A phenylalanine on a loop lies at the heart of this site, with hydrophobic neighbors close by and charged residues around them. It belongs to our target, phage tail assembly chaperone protein E (also called 41 or 14). Nothing here comes from experiment: every structure and every effect on binding is computed.

The target sequence: MLSRESILAADDLPREEVSIPEWNGTVFVQTMTGTERDRLEAAYNKEPGKDFRARMAVATVCDETGKRLFSEKDILPLGTKSAAALDRILEVAMRLSAFTKKDVDALEGNSNASPSEDSASSSH

Our starting minibinder, 63 residues long: MPLSPAEQREFFRRFAREYRPRYLAMRARRKAAGLAGDDDDAGLTTEERIDQAMYVMYLRKLQ

The two are predicted to dock like this:
Amino acid sequence: MLSRESILAADDLPREEVSIPEWNGTVFVQTMTGTERDRLEAAYNKEPGKDFRARMAVATVCDETGKRLFSEKDILPLGTKSAAALDRILEVAMRLSAFTKKDVDALEGNSNASPSEDSASSSH
Amino acid sequence: MPLSPAEQREFFRRFAREYRPRYLAMRARRKAAGLAGDDDDAGLTTEERIDQAMYVMYLRKLQ
Repeated sequence: MLSRESILAADDLPREEVSIPEWNGTVFVQTMTGTERDRLEAAYNKEPGKDFRARMAVATVCDETGKRLFSEKDILPLGTKSAAALDRILEVAMRLSAFTKKDVDALEGNSNASPSEDSASSSH
Repeated sequence: MPLSPAEQREFFRRFAREYRPRYLAMRARRKAAGLAGDDDDAGLTTEERIDQAMYVMYLRKLQ
């Protein structure tokens, strides 16, 4: 049986090391927490696609221990950085956060009705 | 936060008018360019990735 302590202590956020030649180093890209996903979705419901590269980086880029490198205040500064570097991060973030073609196909295959279901949303 | 009936109606209008057509148009363009059936995520432009991500987000709200 799972407990409060075992759940909160679990390392449940996979991450992947990403080489960024434009910055002469590496970062890690990790899956989003529930809070980060909620924040991203809320932002995109209001302003779809605005600052997409930077917002994905803020939500996912971390060090080797999973500690985030950026916060909301960094969205605009990140927007001034190399698009190619941010795109390397974005590709991995999209895959880890399940925004791929395979994920579209699975969602469409799980439901034949676009308007009637809400499977992974926190909107309730 | 649950959506009101009016907000749900606007969500479905936006989905039907914007994100589904954008995604389908992107897939049609890739098929016409001979790119369907390889790595379906390879070589997407940032705009194409955004359109796909938005479509995923709306599909999840419809689940």

That phenylalanine is target F99, and the binder's second helix meets it with A53, V56 and M57. We make each design from the best one so far, the incumbent.

## Design 1

We begin with T46R/R49K/A53I. Binder T46 hydrogen-bonds to target R53 and D87, R49 lies against target L90, E91 and M94, and A53 touches target F52, M94 and F99.

Predicted binding is improved, and all three changes are carried forward. The pose shifts, I53 additionally reaches target Y44, and R46 and K49 form salt bridges with target D87 and E91, respectively. Fuller packing and charge pairing probably outweigh placing R46 near the target's positive R53, though we cannot apportion the credit.

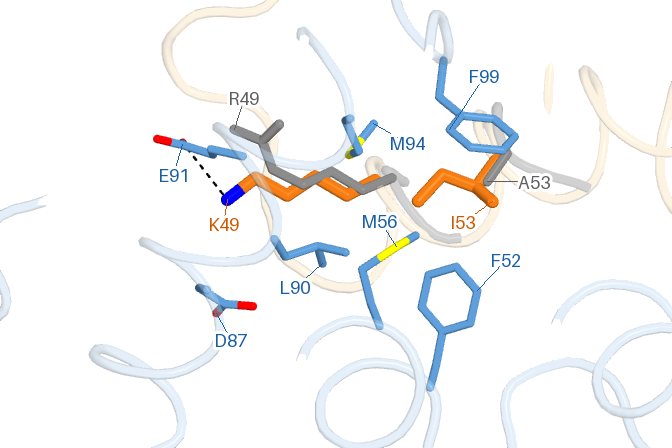
A53I and R49K near target F52, E91, M94 and F99, with old side chains gray, new ones orange and target residues blue. Dashes in these pictures mark polar contacts in a single prediction; the discussion ignores those that don't recur across predictions.

## Design 2

In D39P/K49I/M57E, D39 has no lasting contact, K49 pairs with target E91, and M57 rests against target L40, E41, Y44 and F99.

The calculation strongly disfavors this design and finds no reliable pose. Plausible causes are removing a salt bridge and putting an acid in a largely hydrophobic patch beside target E41.

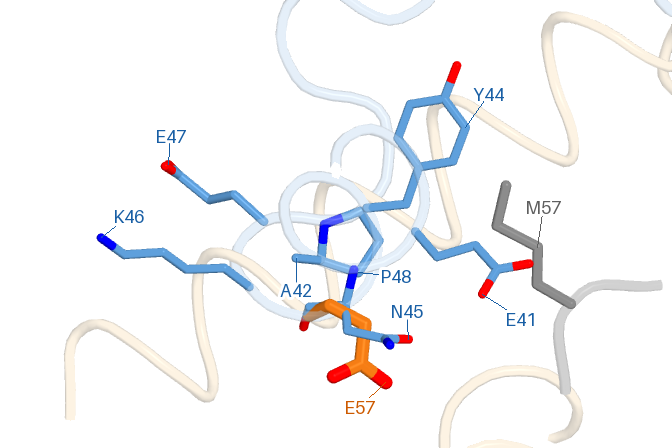
M57E, overlaid on the earlier pose, near target E41 and Y44.

## Design 3

Next comes A6E/R29A/V56I. Of the original residues, only V56 steadily touches the target, at F99.

Predicted binding is reduced. I56 adds target V104 and L107, and binder Q52 also reaches V104, but L59 loses V104 and R46 stops packing against target R53. The extra bulk may displace useful contacts, although the other two changes could contribute.

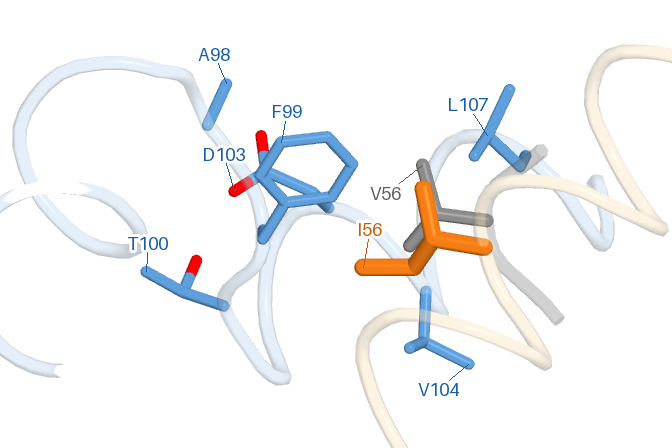
V56I beside target F99, V104 and L107.

## Design 4

Consider Y55K/R60L. Y55 leans on target V104 and hydrogen-bonds to E108, while R60 touches target L107 near the like-charged R37.

The pair is predicted to weaken binding greatly, leaving no dependable pose. Any relief of repulsion seems outweighed by losing the aromatic ring, the arginine's polar reach, or both.

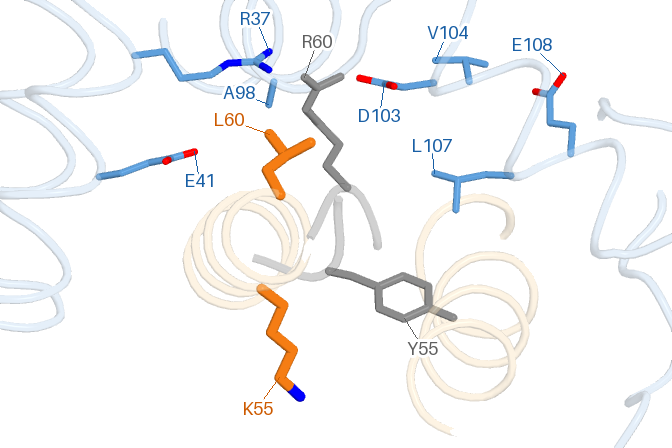
Y55K and R60L with target R37, V104, L107 and E108.

## Design 5

K49M/Q52R/Y55A alters the partners of target E91 and E108, along with Q52, which touches target M94 and hydrogen-bonds to the F99 backbone.

Predicted binding falls sharply, and the binder's placement is uncertain. Giving up polar interactions all along the helix is probably too costly.

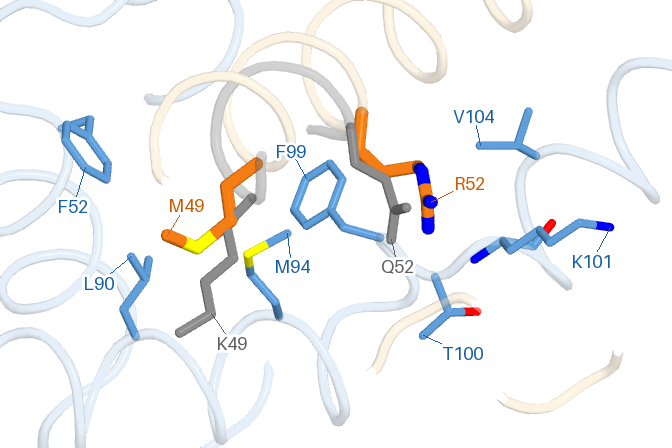
Q52R and K49M near target L90, M94 and F99.

## Design 6

With R14E/R60P/Q63R, we change R14, which has no stable target partner, and R60 and Q63, which both touch target L107.

This is heavily disfavored, with no trustworthy pose. Proline is the natural suspect, since it lacks the backbone hydrogen a helix needs, but it is not tested alone.

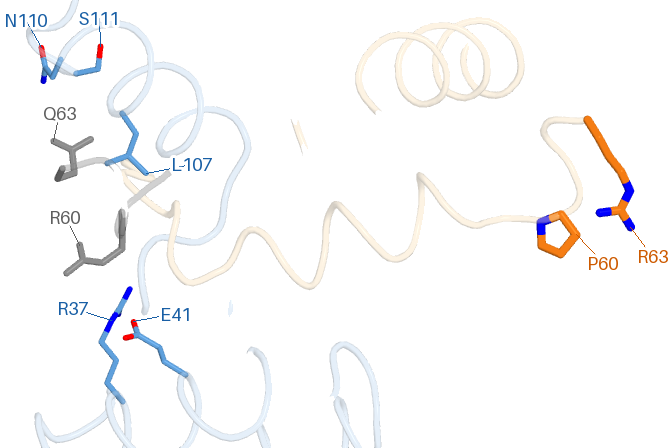
R60P and Q63R, overlaid on the earlier pose, near target R37 and L107.

## Design 7

Now take D41R/K49L/V56I. Binder D41 touches target T100 and hydrogen-bonds to the K101 backbone; K49 and V56 meet target E91 and F99, respectively.

Predicted binding is much reduced, and no clear pose emerges. Design 3 keeps a pose with V56I, so suspicion falls on the reversed loop charge and the missing salt bridge.

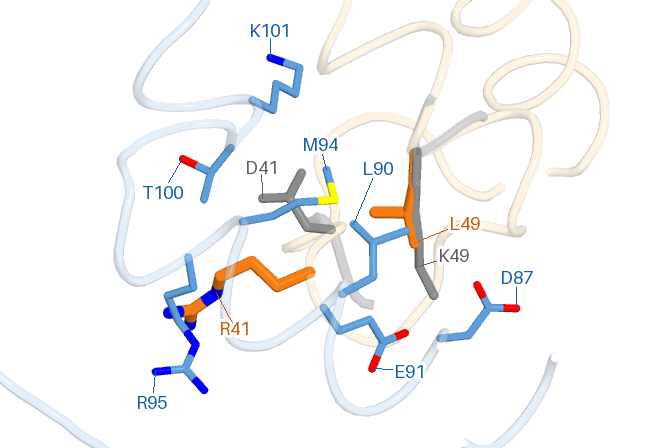
K49L and D41R, overlaid on the earlier pose, near target E91, T100 and K101.

## Design 8

In F15L/Q52R/V56I, F15 makes no regular target contact, while Q52 and V56 engage the backbone and side chain of target F99.

The calculation disfavors it. L15 grazes target N45, and R52 lies along target M94 and F99 through K101 without the backbone hydrogen bond. Binder Y58 gains a bond to N45, but R27 nears the like-charged K101 and L59 again loses target V104. The added contacts apparently fail to repay these costs.

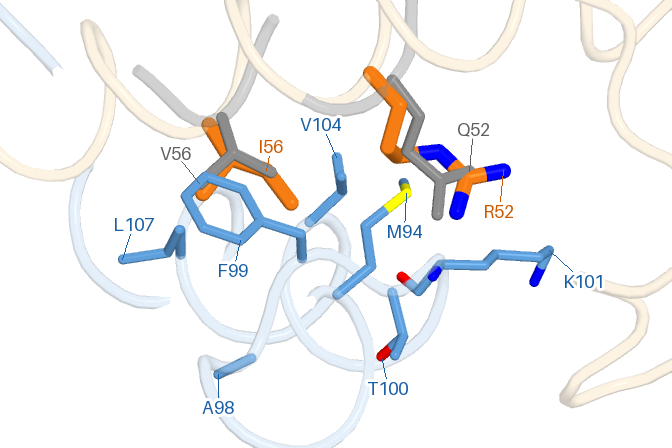
Q52R and V56I among target M94, F99, K101 and V104.

## Design 9

I53A/Y55R/Q63W changes the isoleucine among the target's aromatic rings, the tyrosine at target V104 and E108, and the glutamine at target L107.

Binding is predicted to weaken severely, with no settled pose. The starting design docks with A53, which suggests that reduced packing there is only part of the explanation.

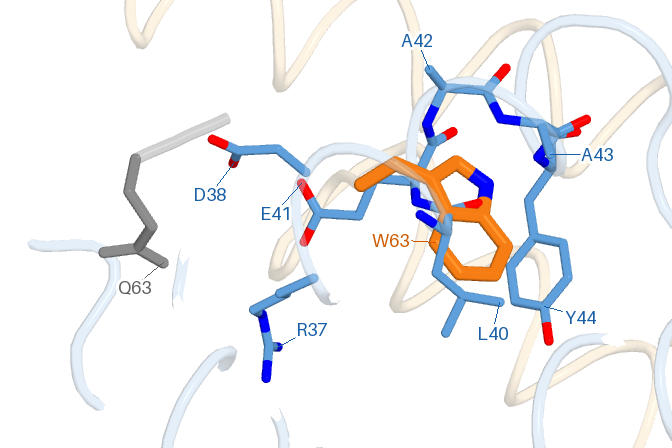
Q63W, overlaid on the earlier pose, near target R37, E41 and Y44.

## Design 10

In R14Q/M57V/R60D, the contacting residues are M57, against target Y44 and F99, and R60, against target L107 and near R37.

Predicted binding drops steeply, and the pose is unresolved. Aspartate might seem to suit R37, but both D60 and V57 are shorter and less favorable in a helix, which may matter more.

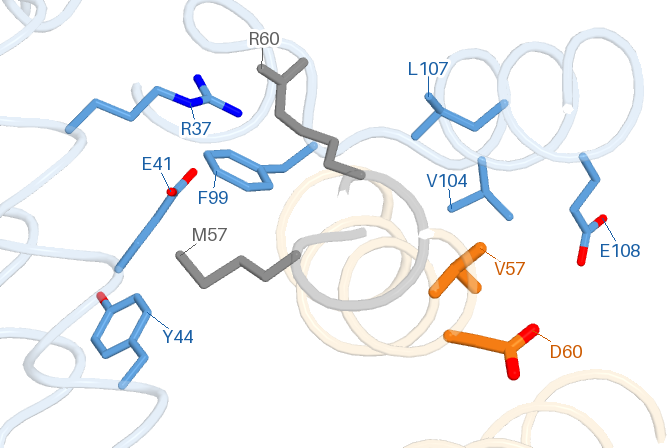
M57V and R60D, overlaid on the earlier pose, near target R37, Y44, F99 and L107.

## Design 11

I53R/Y55R replaces I53, which contacts target Y44, F52, M94 and F99, and Y55, the partner of target V104 and E108.

The design is strongly disfavored and cannot be placed reliably. Burying a charge among hydrophobic residues is probably expensive, and losing the tyrosine may add to it.

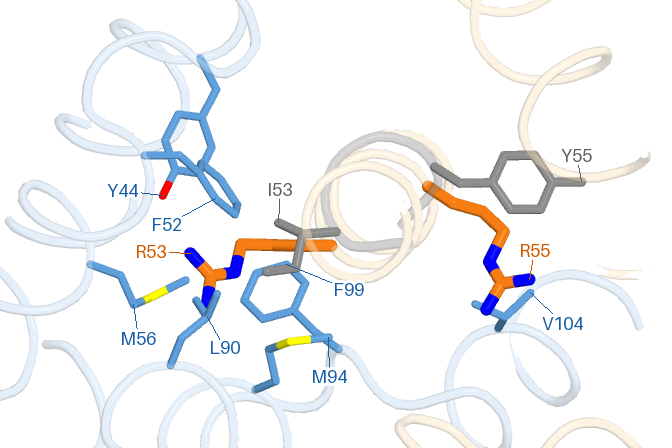
I53R and Y55R, overlaid on the earlier pose, near target F52, F99 and V104.

## Design 12

We turn to R27D/L44K/R60W. R27 touches target K101, L44 has no consistent contact, and R60 touches target L107.

Predicted binding is greatly reduced, without a credible pose. An acid offered to K101 does not rescue the combination; tryptophan may fit poorly where flexible arginine sits.

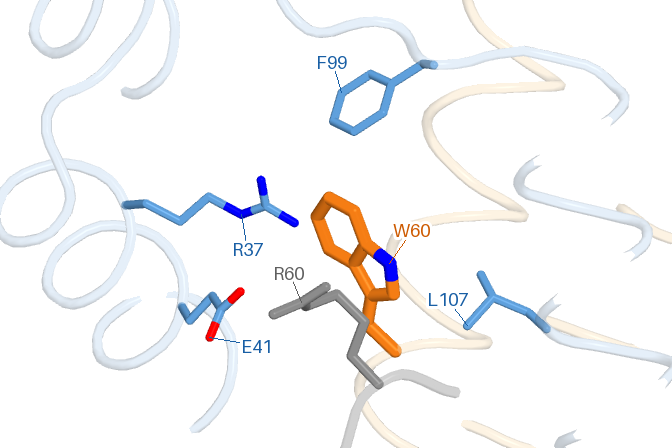
R60W beside target R37, E41 and L107.

## Design 13

Of the residues changed in R20Q/D39K/D41M, only D41 holds the target steadily, at T100 and the K101 backbone.

The calculation disfavors this by a wide margin and yields no firm pose. As in design 7, losing the aspartate's hydrogen bond is a plausible cause.

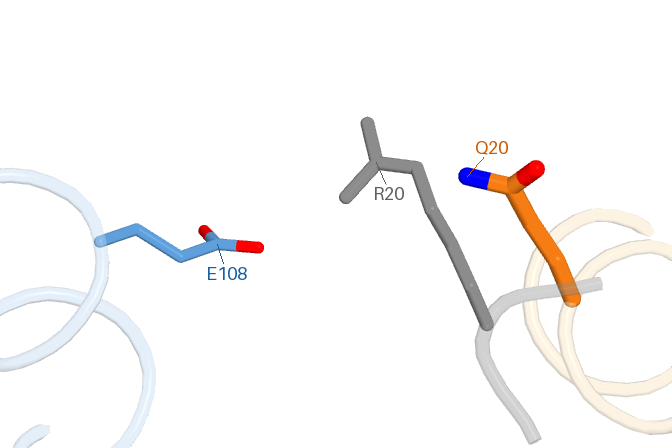
R20Q, overlaid on the earlier pose, with target E108.

## Design 14

K49F/Q52R changes the lysine paired with target E91 and the glutamine bonded to the target's F99 backbone.

It is predicted to weaken binding drastically, and the docking is uncertain. Because design 8 retains a pose with Q52R, K49F is the likelier cause of that uncertainty.

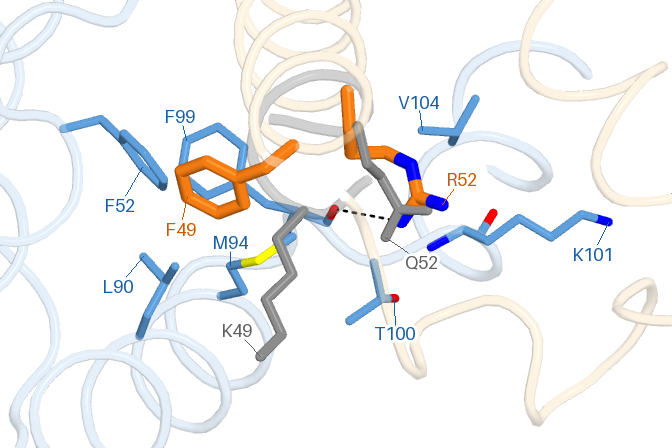
Q52R and K49F near target F52, L90, M94 and F99.

## Design 15

F15K/P21S lies in the binder's first helix, where neither original residue keeps contact with the target.

Predicted binding is greatly improved, and this becomes the incumbent. Neither new residue engages the target steadily either. Elsewhere, R46 hydrogen-bonds to the target's G49 backbone and Y58 to target N45, while L59 loses target V104. Contacts at the changed positions do not explain the gain. Removing proline may let the helix settle differently, but the two changes are not separated.

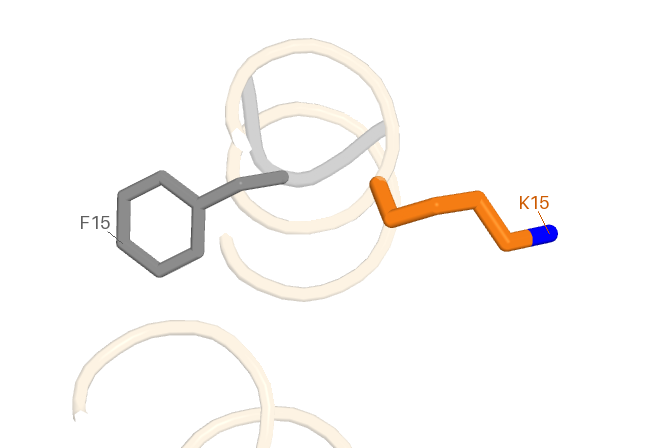
F15K, with the old binder overlaid on the new pose and no target residue close enough to draw.

## Design 16

From this incumbent we make Q52M/V56S. Q52 hydrogen-bonds to the backbone of target F99, and V56 rests against the same residue.

Predicted binding is sharply reduced. M52 touches target T100 and K101, and S56 still meets F99. Binder Y23 and R27 gain polar contacts with target D105, although R27 nears K101 and R60 stops packing against target A98. The likely costs are the lost backbone bond and a small polar group against an aromatic ring.

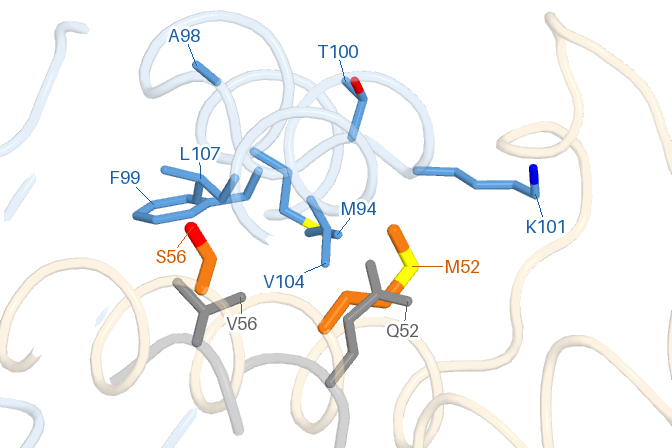
Q52M and V56S near target F99, T100 and K101.

## Design 17

In F11H/Y23I, F11 only brushes target N45, and Y23 lies against target V104.

The calculation strongly disfavors the pair. Neither replacement holds a target contact, R27 approaches target K101, and K49 loses the incumbent's salt bridge to target D87. These aromatic residues may help position the binder as a whole.

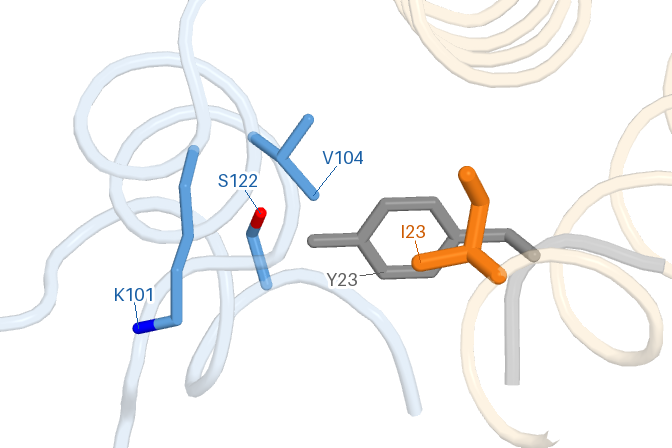
Y23I with target K101 and V104.

## What the target asks for

The best overall is design 15, which carries F15K/P21S/T46R/R49K/A53I and has much better predicted binding than the start.

Its sequence: MPLSPAEQREFFRRKAREYRSRYLAMRARRKAAGLAGDDDDAGLTREEKIDQIMYVMYLRKLQ

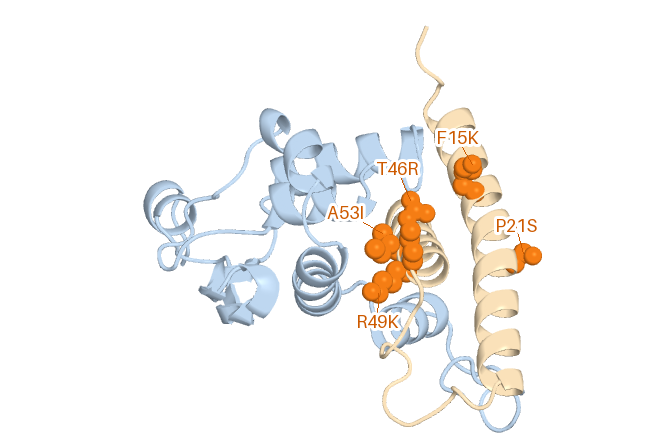
The final complex, with the target pale blue, the binder pale orange and side chains that differ from the start as orange spheres.

The predictions favor a helix with a hydrophobic center: binder I53 among target Y44, F52, M94 and F99, flanked by I50, M54 and V56. Designs with either isoleucine or serine at position 56 fare worse.

Around that center they favor specific polar partners. Binder K49 pairs with target D87 and E91, while D41, R46, Q52 and R60 hydrogen-bond to the target's backbone. Tyrosines 23 and 55 cover target V104, with Y55 also bonding to E108. Away from the interface, K15 and S21 are favored as a pair.

Since every change comes in company, the cautions are inferences. The predictions favor avoiding hydrophobic residues at binder position 49, charges at 53 and 57, proline in the binding helix, and replacements that sacrifice those tyrosines or the hydrogen bonds to the target's backbone.